The target was a two-component system response regulator protein from Enterobacterales, possibly a single domain of it.

Target sequence: MRRCVAGAARRRTAGAGSGGINPREREVFDLLVKGDSVKEIAFKLDLSHKTVHVHRANVLGKLQCHSTIELVHFALDHQLLTGH

Starting binder: PLIEKYKKRLKKLDKYDLTDEKDRKDVLYNLMMIAFDAMEEIEDEKEKKEVIKLFKKYAKRLLKKIEKYVEDPEKTDPDILGRYNVIKEFIENN

Predicted complex (target, then binder):
């Protein structure tokens, strides 16, 4: 399992924690790691599916994660999972 | 049929100059949109499988040409890196 070594914890892409990702990208990140589908995220945030896919790609790039599964592991490692 | 629509979209990507960073961003964006449009638009499983097979052929070739530009994640534009990784994930999962 490949861990994300970049992103918020290292501040390599723009800051500490989730500071490198903007607020809209953070909302998408939070919902992705909860297990929401792109369709569910698009509905909850009033965004197109295309926009959600772009935000997901941006989150992956900024956190240097290769997949949504790696995003979940990143969230676990940094205690970013909420409410559950 | 939808396969000709997607074949036409994929063929257009061969016209980009992948030595240009803006073109790399645009190609990766379009690959993502083609992949996800196909998953959402195509209802017939046989037709979807054909389009995805065609997509994977083009995507693998284009990603191979882009690979040298994303070898160092710390020096790569996050937009390019993220789009590259999303497309690789799609290929692996489909």
């Amino acid at each position: 399992m490949r861990r994300c070594v970049a992103g918020a914890a290292r501040r390599r892409t723009a800051g500490a924690g989730s500071g490198g990702i903007n607020p809209r990208e953070r909302e998408v990140f939070d919902l992705l790691v909860k297990g929401d589908s792109v369709k569910e995220i698009a509905f909850k945030l009033d965004l197109s599916h295309k926009t959600v896919h772009v935000h997901r790609a941006n989150v992956l790039g900024k956190l240097q994660c290769h997949s949504t599964i790696e995003l979940v592991h990143f969230a676990l490692d940094h205690q970013l999972l909420t409410g559950h | 049929p939808l396969i000709e629509k997607y074949k036409k979209r994929l063929k257009k990507l061969d016209k980009y100059d992948l030595t240009d960073e803006k073109d790399r961003k645009d190609v990766l964006y379009n690959l993502m949109m083609i992949a996800f449009d196909a998953m959402e638009e195509i209802e017939d499983e046989k037709e979807k499988k054909e389009v995805i097979k065609l997509f994977k052929k083009y995507a693998k070739r284009l990603l191979k040409k882009i690979e040298k530009y994303v070898e160092d994640p710390e020096k790569t534009d996050p937009d390019i890196l993220g789009r590259y990784n999303v497309i690789k994930e799609f290929i692996e999962n489909n």

All structures and binding changes described here were computed rather than measured.

## Design 1: N85Y

N85, on the binder's fourth helix, hydrogen-bonded to the backbone of target C65 and rested against H66. Applied to the starting binder, N85Y was predicted to favor binding, and this design became the running best. The tyrosine lay along target loop residues Q64, C65 and H66 and hydrogen-bonded to H66, while binder Y29 lost contact with target V54. The ring's broader coverage of the loop probably outweighed the lost backbone bond.

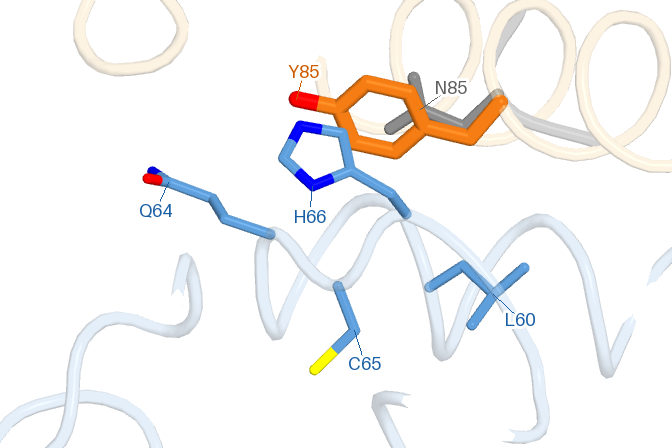
N85Y beside target L60, Q64, C65 and H66, with the old side chain gray, the new one orange and target residues blue. These views use one predicted model apiece and draw its polar contacts as dashes; the text follows the consensus of the predictions, so the two can differ.

## Design 2: R83Q

Binder R83, also on the fourth helix, only grazed target A57. With R83Q, predicted affinity worsened greatly. The binder could not be placed on the target with confidence, and the arginine's marginal contact did not explain so large a loss.

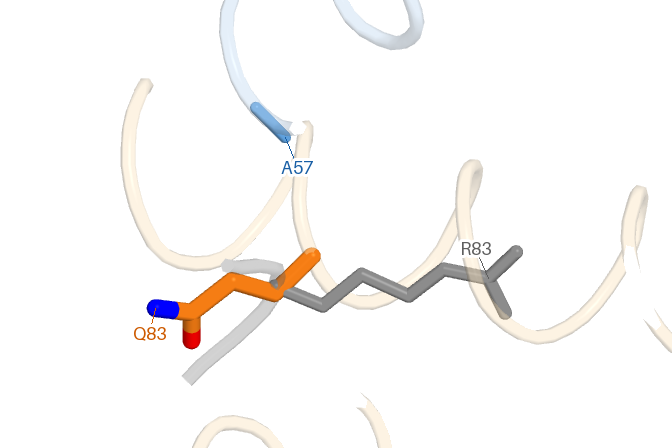
R83Q, shown with target A57.

## Design 3: D26A

D26, on the binder's second helix, made no lasting contact with the target. Computed affinity after D26A was essentially unchanged, and the substitution was not kept. The alanine likewise found no partner, although binder Y85 now reached target L60. The carboxylate appeared to contribute little to recognition.

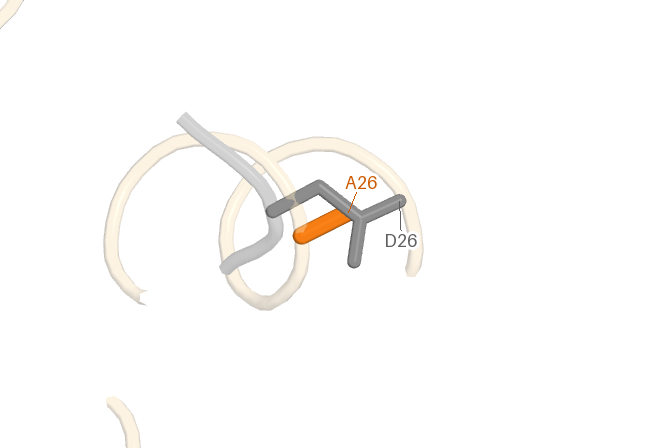
D26A, with no target residue near enough to draw.

## Design 4: R83S

R83S put a small polar residue in place of the binder arginine that skimmed target A57. For this variant, modelled binding deteriorated sharply. The serine also skimmed A57, but the binder sat differently on the target. Taken with R83Q, this suggested that the arginine's bulk or charge helped maintain the binding arrangement.

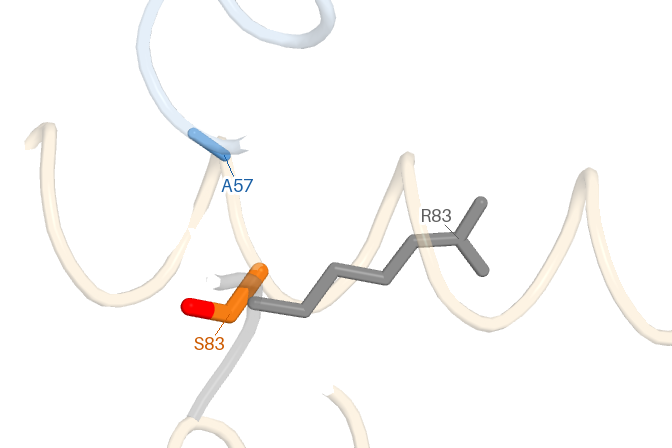
R83S, shown with target A57.

## Design 5: F36Q

F36, on the binder's second helix, lay against target H53. Applied to the running best, F36Q strongly disfavored binding in the prediction. The binder shifted to another placement, where the glutamine merely brushed target G61 and K62. An aromatic ring offers histidine a broad, rigid surface, which a flexible amide probably could not replace.

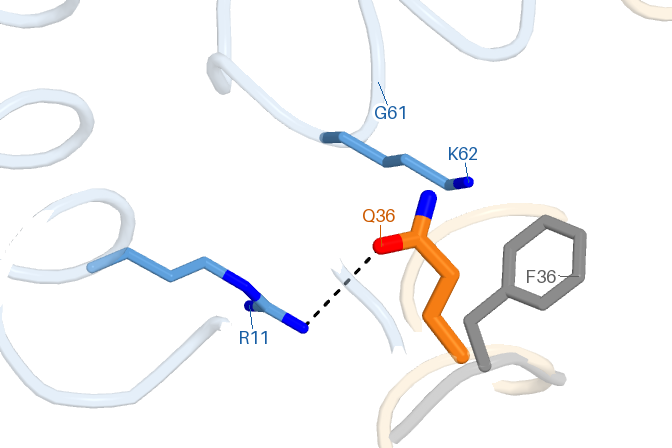
F36Q with target R11, G61 and K62, the old binder laid onto the new pose.

## Design 6: E40D

E40, a helical turn beyond binder F36, leaned against target H49 and hydrogen-bonded to it. With E40D, predicted affinity was roughly maintained, and the running best kept its glutamate. Aspartate preserved the hydrogen bond but gave up the packing, suggesting that the carboxylate mattered more than the length of the chain bearing it.

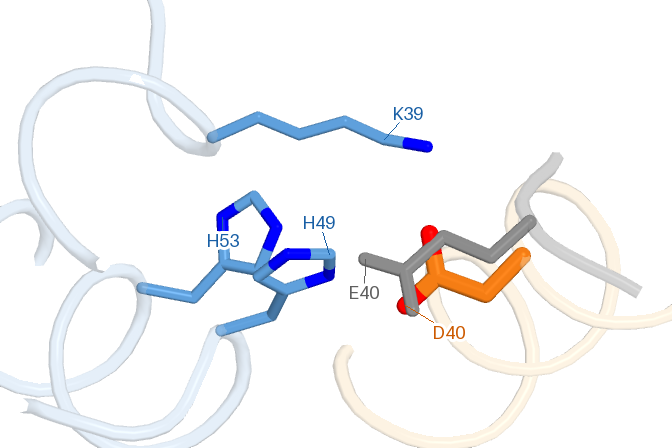
E40D among target K39, H49 and H53.

## Design 7: M39L

Binder M39, though adjacent to E40, had no consistent partner on the target. Modelled affinity after M39L was about the same, so methionine stayed. Leucine also remained out of contact. Elsewhere, binder Y29 met target V54 and binder Y85 met target L60, showing that added contacts need not bring a predicted gain.

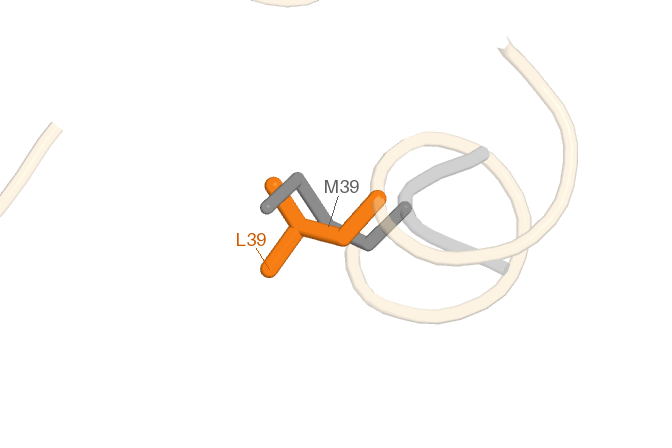
M39L, with no target residue within drawing range.

## Design 8: E40Q

E40Q replaced the binder glutamate bonded to target H49 with a neutral amide of nearly the same shape. For this variant, binding was predicted to deteriorate severely. The glutamine lost the hydrogen bond and scarcely reached H49. Since the shorter aspartate had been tolerated, negative charge was the likely requirement, a carboxylate being a stronger hydrogen-bond acceptor than an amide.

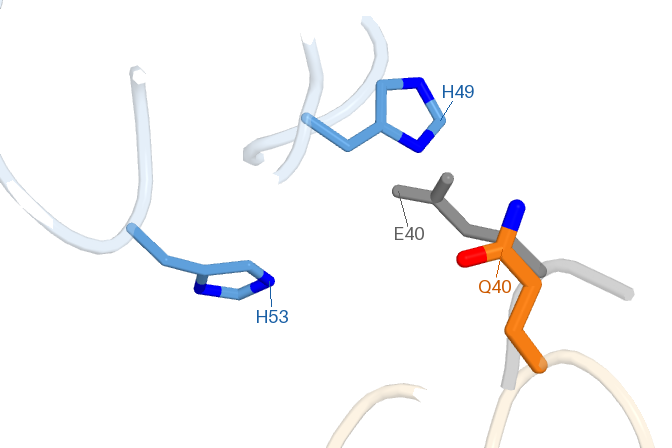
E40Q beside target H49 and H53.

## Design 9: M32L

M32, on the binder's second helix, nestled against target A57. Introduced into the running best, M32L was computed to disfavor binding heavily. No reliable arrangement of the complex emerged. Both residues are hydrophobic, so shape may have been decisive: unbranched methionine can bend against a helix surface in ways that leucine cannot.

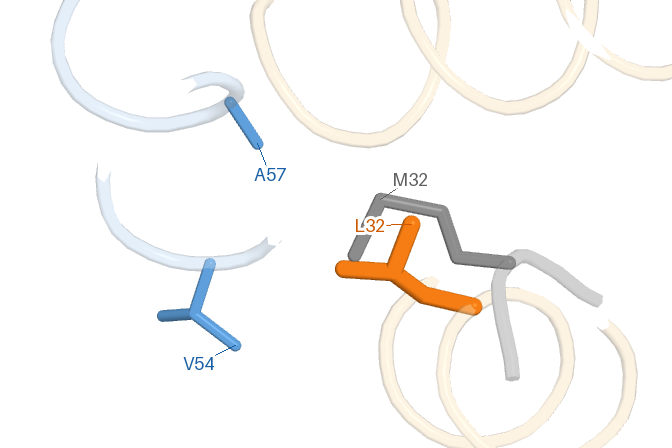
M32L beside target V54 and A57.

## Design 10: E74Q/Y85R

Binder loop residue E74 lightly touched target V5 and Q64, while binder Y85 covered target Q64, C65 and H66. With E74Q/Y85R, predicted affinity worsened greatly.

The glutamine hydrogen-bonded to target Q64, and the arginine to H66 and the backbones of Q64 and C65. Among other shifts, however, binder V86 lost its packing with target R56, and binder E89 with target S67. The new polar bonds may not have repaid the cost of shedding water and disturbing that packing, but neither substitution could be blamed alone.

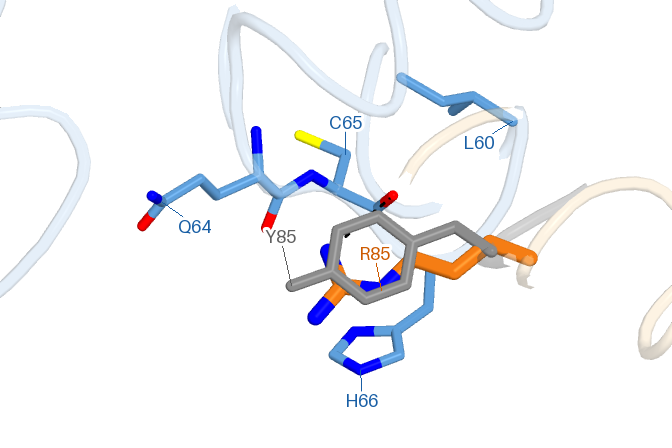
Y85R with target L60, Q64, C65 and H66.

## Design 11: E40A/Y85F

E40A/Y85F altered two binder side chains that formed hydrogen bonds, E40 to target H49 and Y85 to target H66. Computed affinity after the pair was much reduced, and the binder's placement became uncertain. In light of E40Q, removing the carboxylate was a plausible cause, although the effect of losing the tyrosine hydroxyl was not isolated.

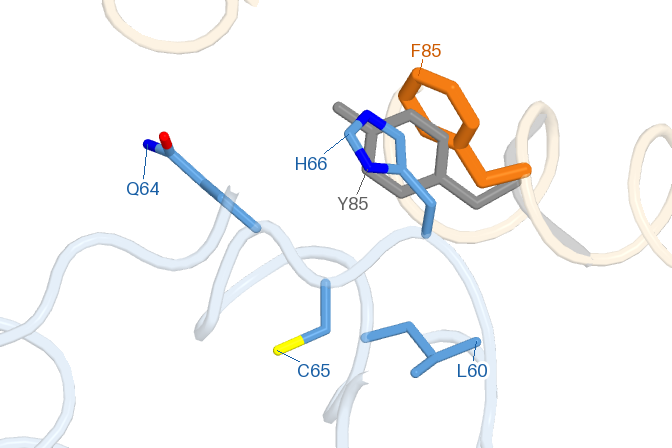
Y85F with target L60, Q64, C65 and H66, the variant laid onto the earlier design's pose.

## Design 12: Y85L

Y85L exchanged the binder ring spanning target Q64, C65 and H66 for a smaller aliphatic group. For this variant, modelled binding deteriorated. Leucine touched only H66 and made no hydrogen bond. Binder V86 also parted from target R56, though binder Y29 regained target V54. Hydrophobicity alone seemed insufficient on this loop without tyrosine's reach or polar tip.

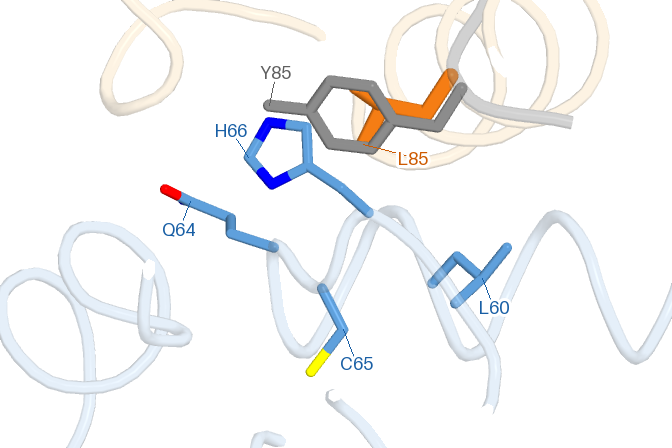
Y85L with target L60, Q64, C65 and H66.

## Design 13: D79Q

D79, early in the binder's fourth helix, made glancing contact with target N58. Applied to the running best, D79Q was predicted to favor binding, and it was carried forward with N85Y. The glutamine's contact with N58 was just as faint. Binder Y29 returned to target V54, but that had happened before without benefit. The contacts thus left the gain unexplained, though removing a charge at the interface edge might have helped.

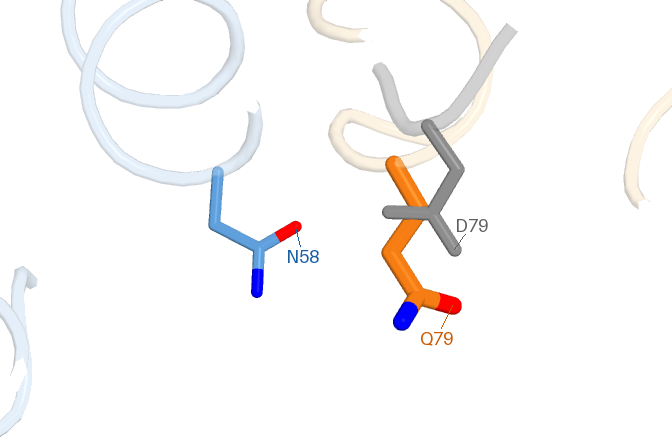
D79Q, shown with target N58.

## Design 14: E40R

E40R reversed the charge of the binder residue hydrogen-bonded to target H49. Predicted affinity for the target worsened sharply, and the complex had no dependable geometry. The result fitted the inference that this site needed an acid, since aspartate had been the only tolerated replacement.

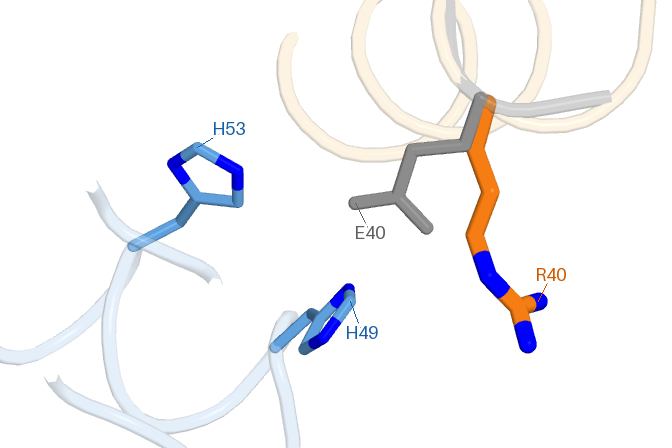
E40R with target H49 and H53, the variant laid onto the earlier design's pose.

## Design 15: R83Y/V86T

On the binder's fourth helix, R83 grazed target A57, and V86 sat against target R56 and A57. Computed affinity after R83Y/V86T improved, and both substitutions joined the running best.

Y83 settled onto A57, whereas T86 only brushed target R56, A57 and L60. Binder M32 took over from Y29 at target V54, and binder L81 left target G61. Tyrosine may have supplied bulk that glutamine and serine had lacked at position 83, but the credit could not be divided between the two substitutions.

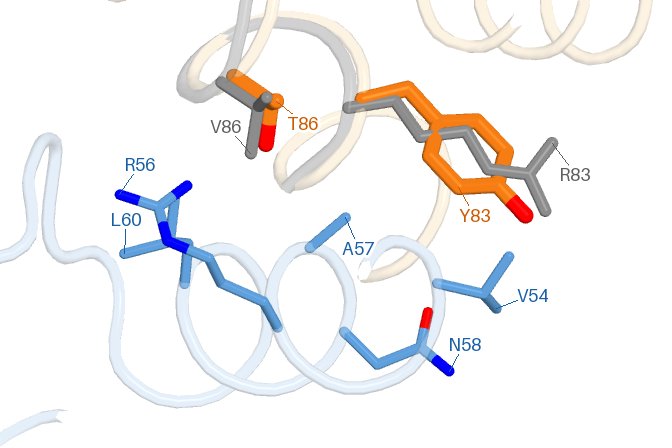
R83Y/V86T among target V54, R56, A57, N58 and L60.

## Design 16: E74S

In the running best, binder E74 now formed a salt bridge with target R11 and a hydrogen bond to Q64. For the E74S variant, predicted binding persisted almost unchanged, and the glutamate was retained. Serine lost both bonds and hardly touched Q64. These loop interactions were probably worth little, as is common when water competes for polar partners.

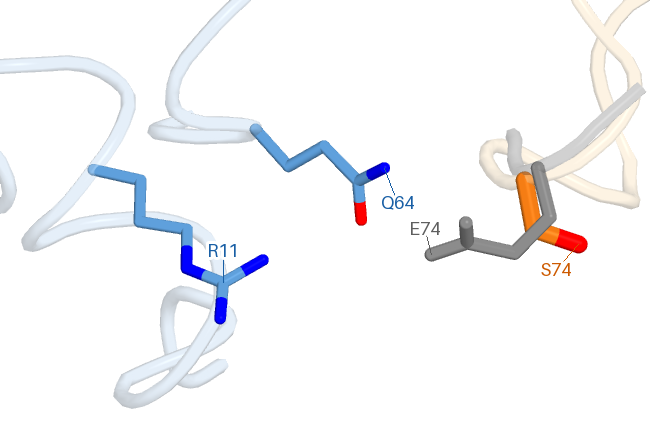
E74S beside target R11 and Q64.

## Design 17: E71A

E71, on the binder's third helix, had no stable contact with the target. Applied to the running best, E71A was binding-neutral in the prediction and was not adopted. Alanine made no lasting contact either, consistent with a position outside the interface.

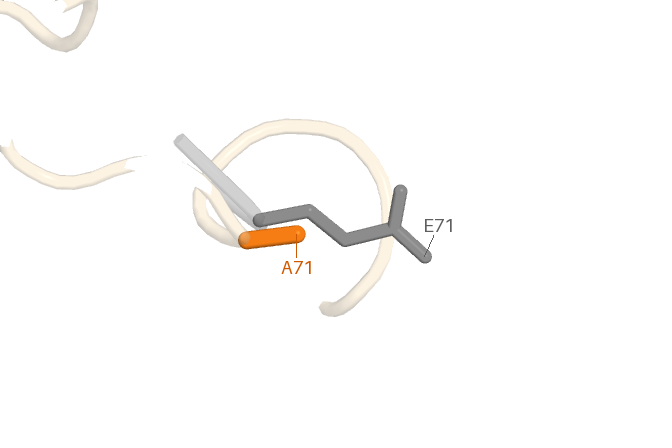
E71A, with no target residue close enough to show.

## The final binder and the target's preferences

The overall best was design 15, carrying D79Q/R83Y/N85Y/V86T. Its interface was modelled with confidence, and it was predicted to bind far better than the starting binder.

Final sequence: PLIEKYKKRLKKLDKYDLTDEKDRKDVLYNLMMIAFDAMEEIEDEKEKKEVIKLFKKYAKRLLKKIEKYVEDPEKTDPQILGYYYTIKEFIENN

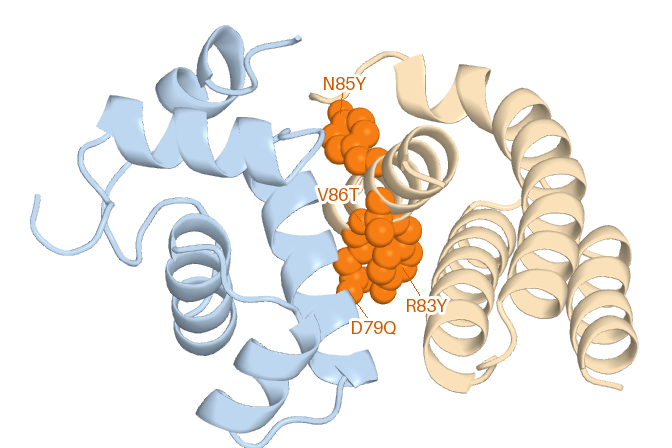
The final complex, with the target pale blue, the binder pale orange and side chains that differ from the start as orange spheres.

The predictions favored an interface carried by two binder helices. On the second, they favored flexible methionine at 32 against target V54 and A57, an aromatic ring at 36 against H53, and an acid of either length at 40 for H49. Binder M33 and D37 engaged target K50 through packing and a salt bridge, respectively, though neither was varied.

On the fourth helix, they favored tyrosine at 85 along the target loop from Q64 to H66, glutamine over aspartate at 79, and tyrosine at 83, against target A57, together with threonine at 86. Y85 ended without its hydrogen bond to H66, suggesting that coverage was its more durable contribution. Two untested binder residues completed this side: P78 rested on target K62, and E89 formed a salt bridge with target R56 while contacting S67 and the backbone of T68.

The predictions argued against neutralizing or reversing the charge at binder position 40, and against leucine at 32 or 85, glutamine at 36, glutamine or serine at 83, and the E74Q/Y85R pair. The single substitutions at 26, 39, 71 and 74 made little difference. Overall, they favored suitable shape and charge at a few positions over simply adding hydrogen bonds.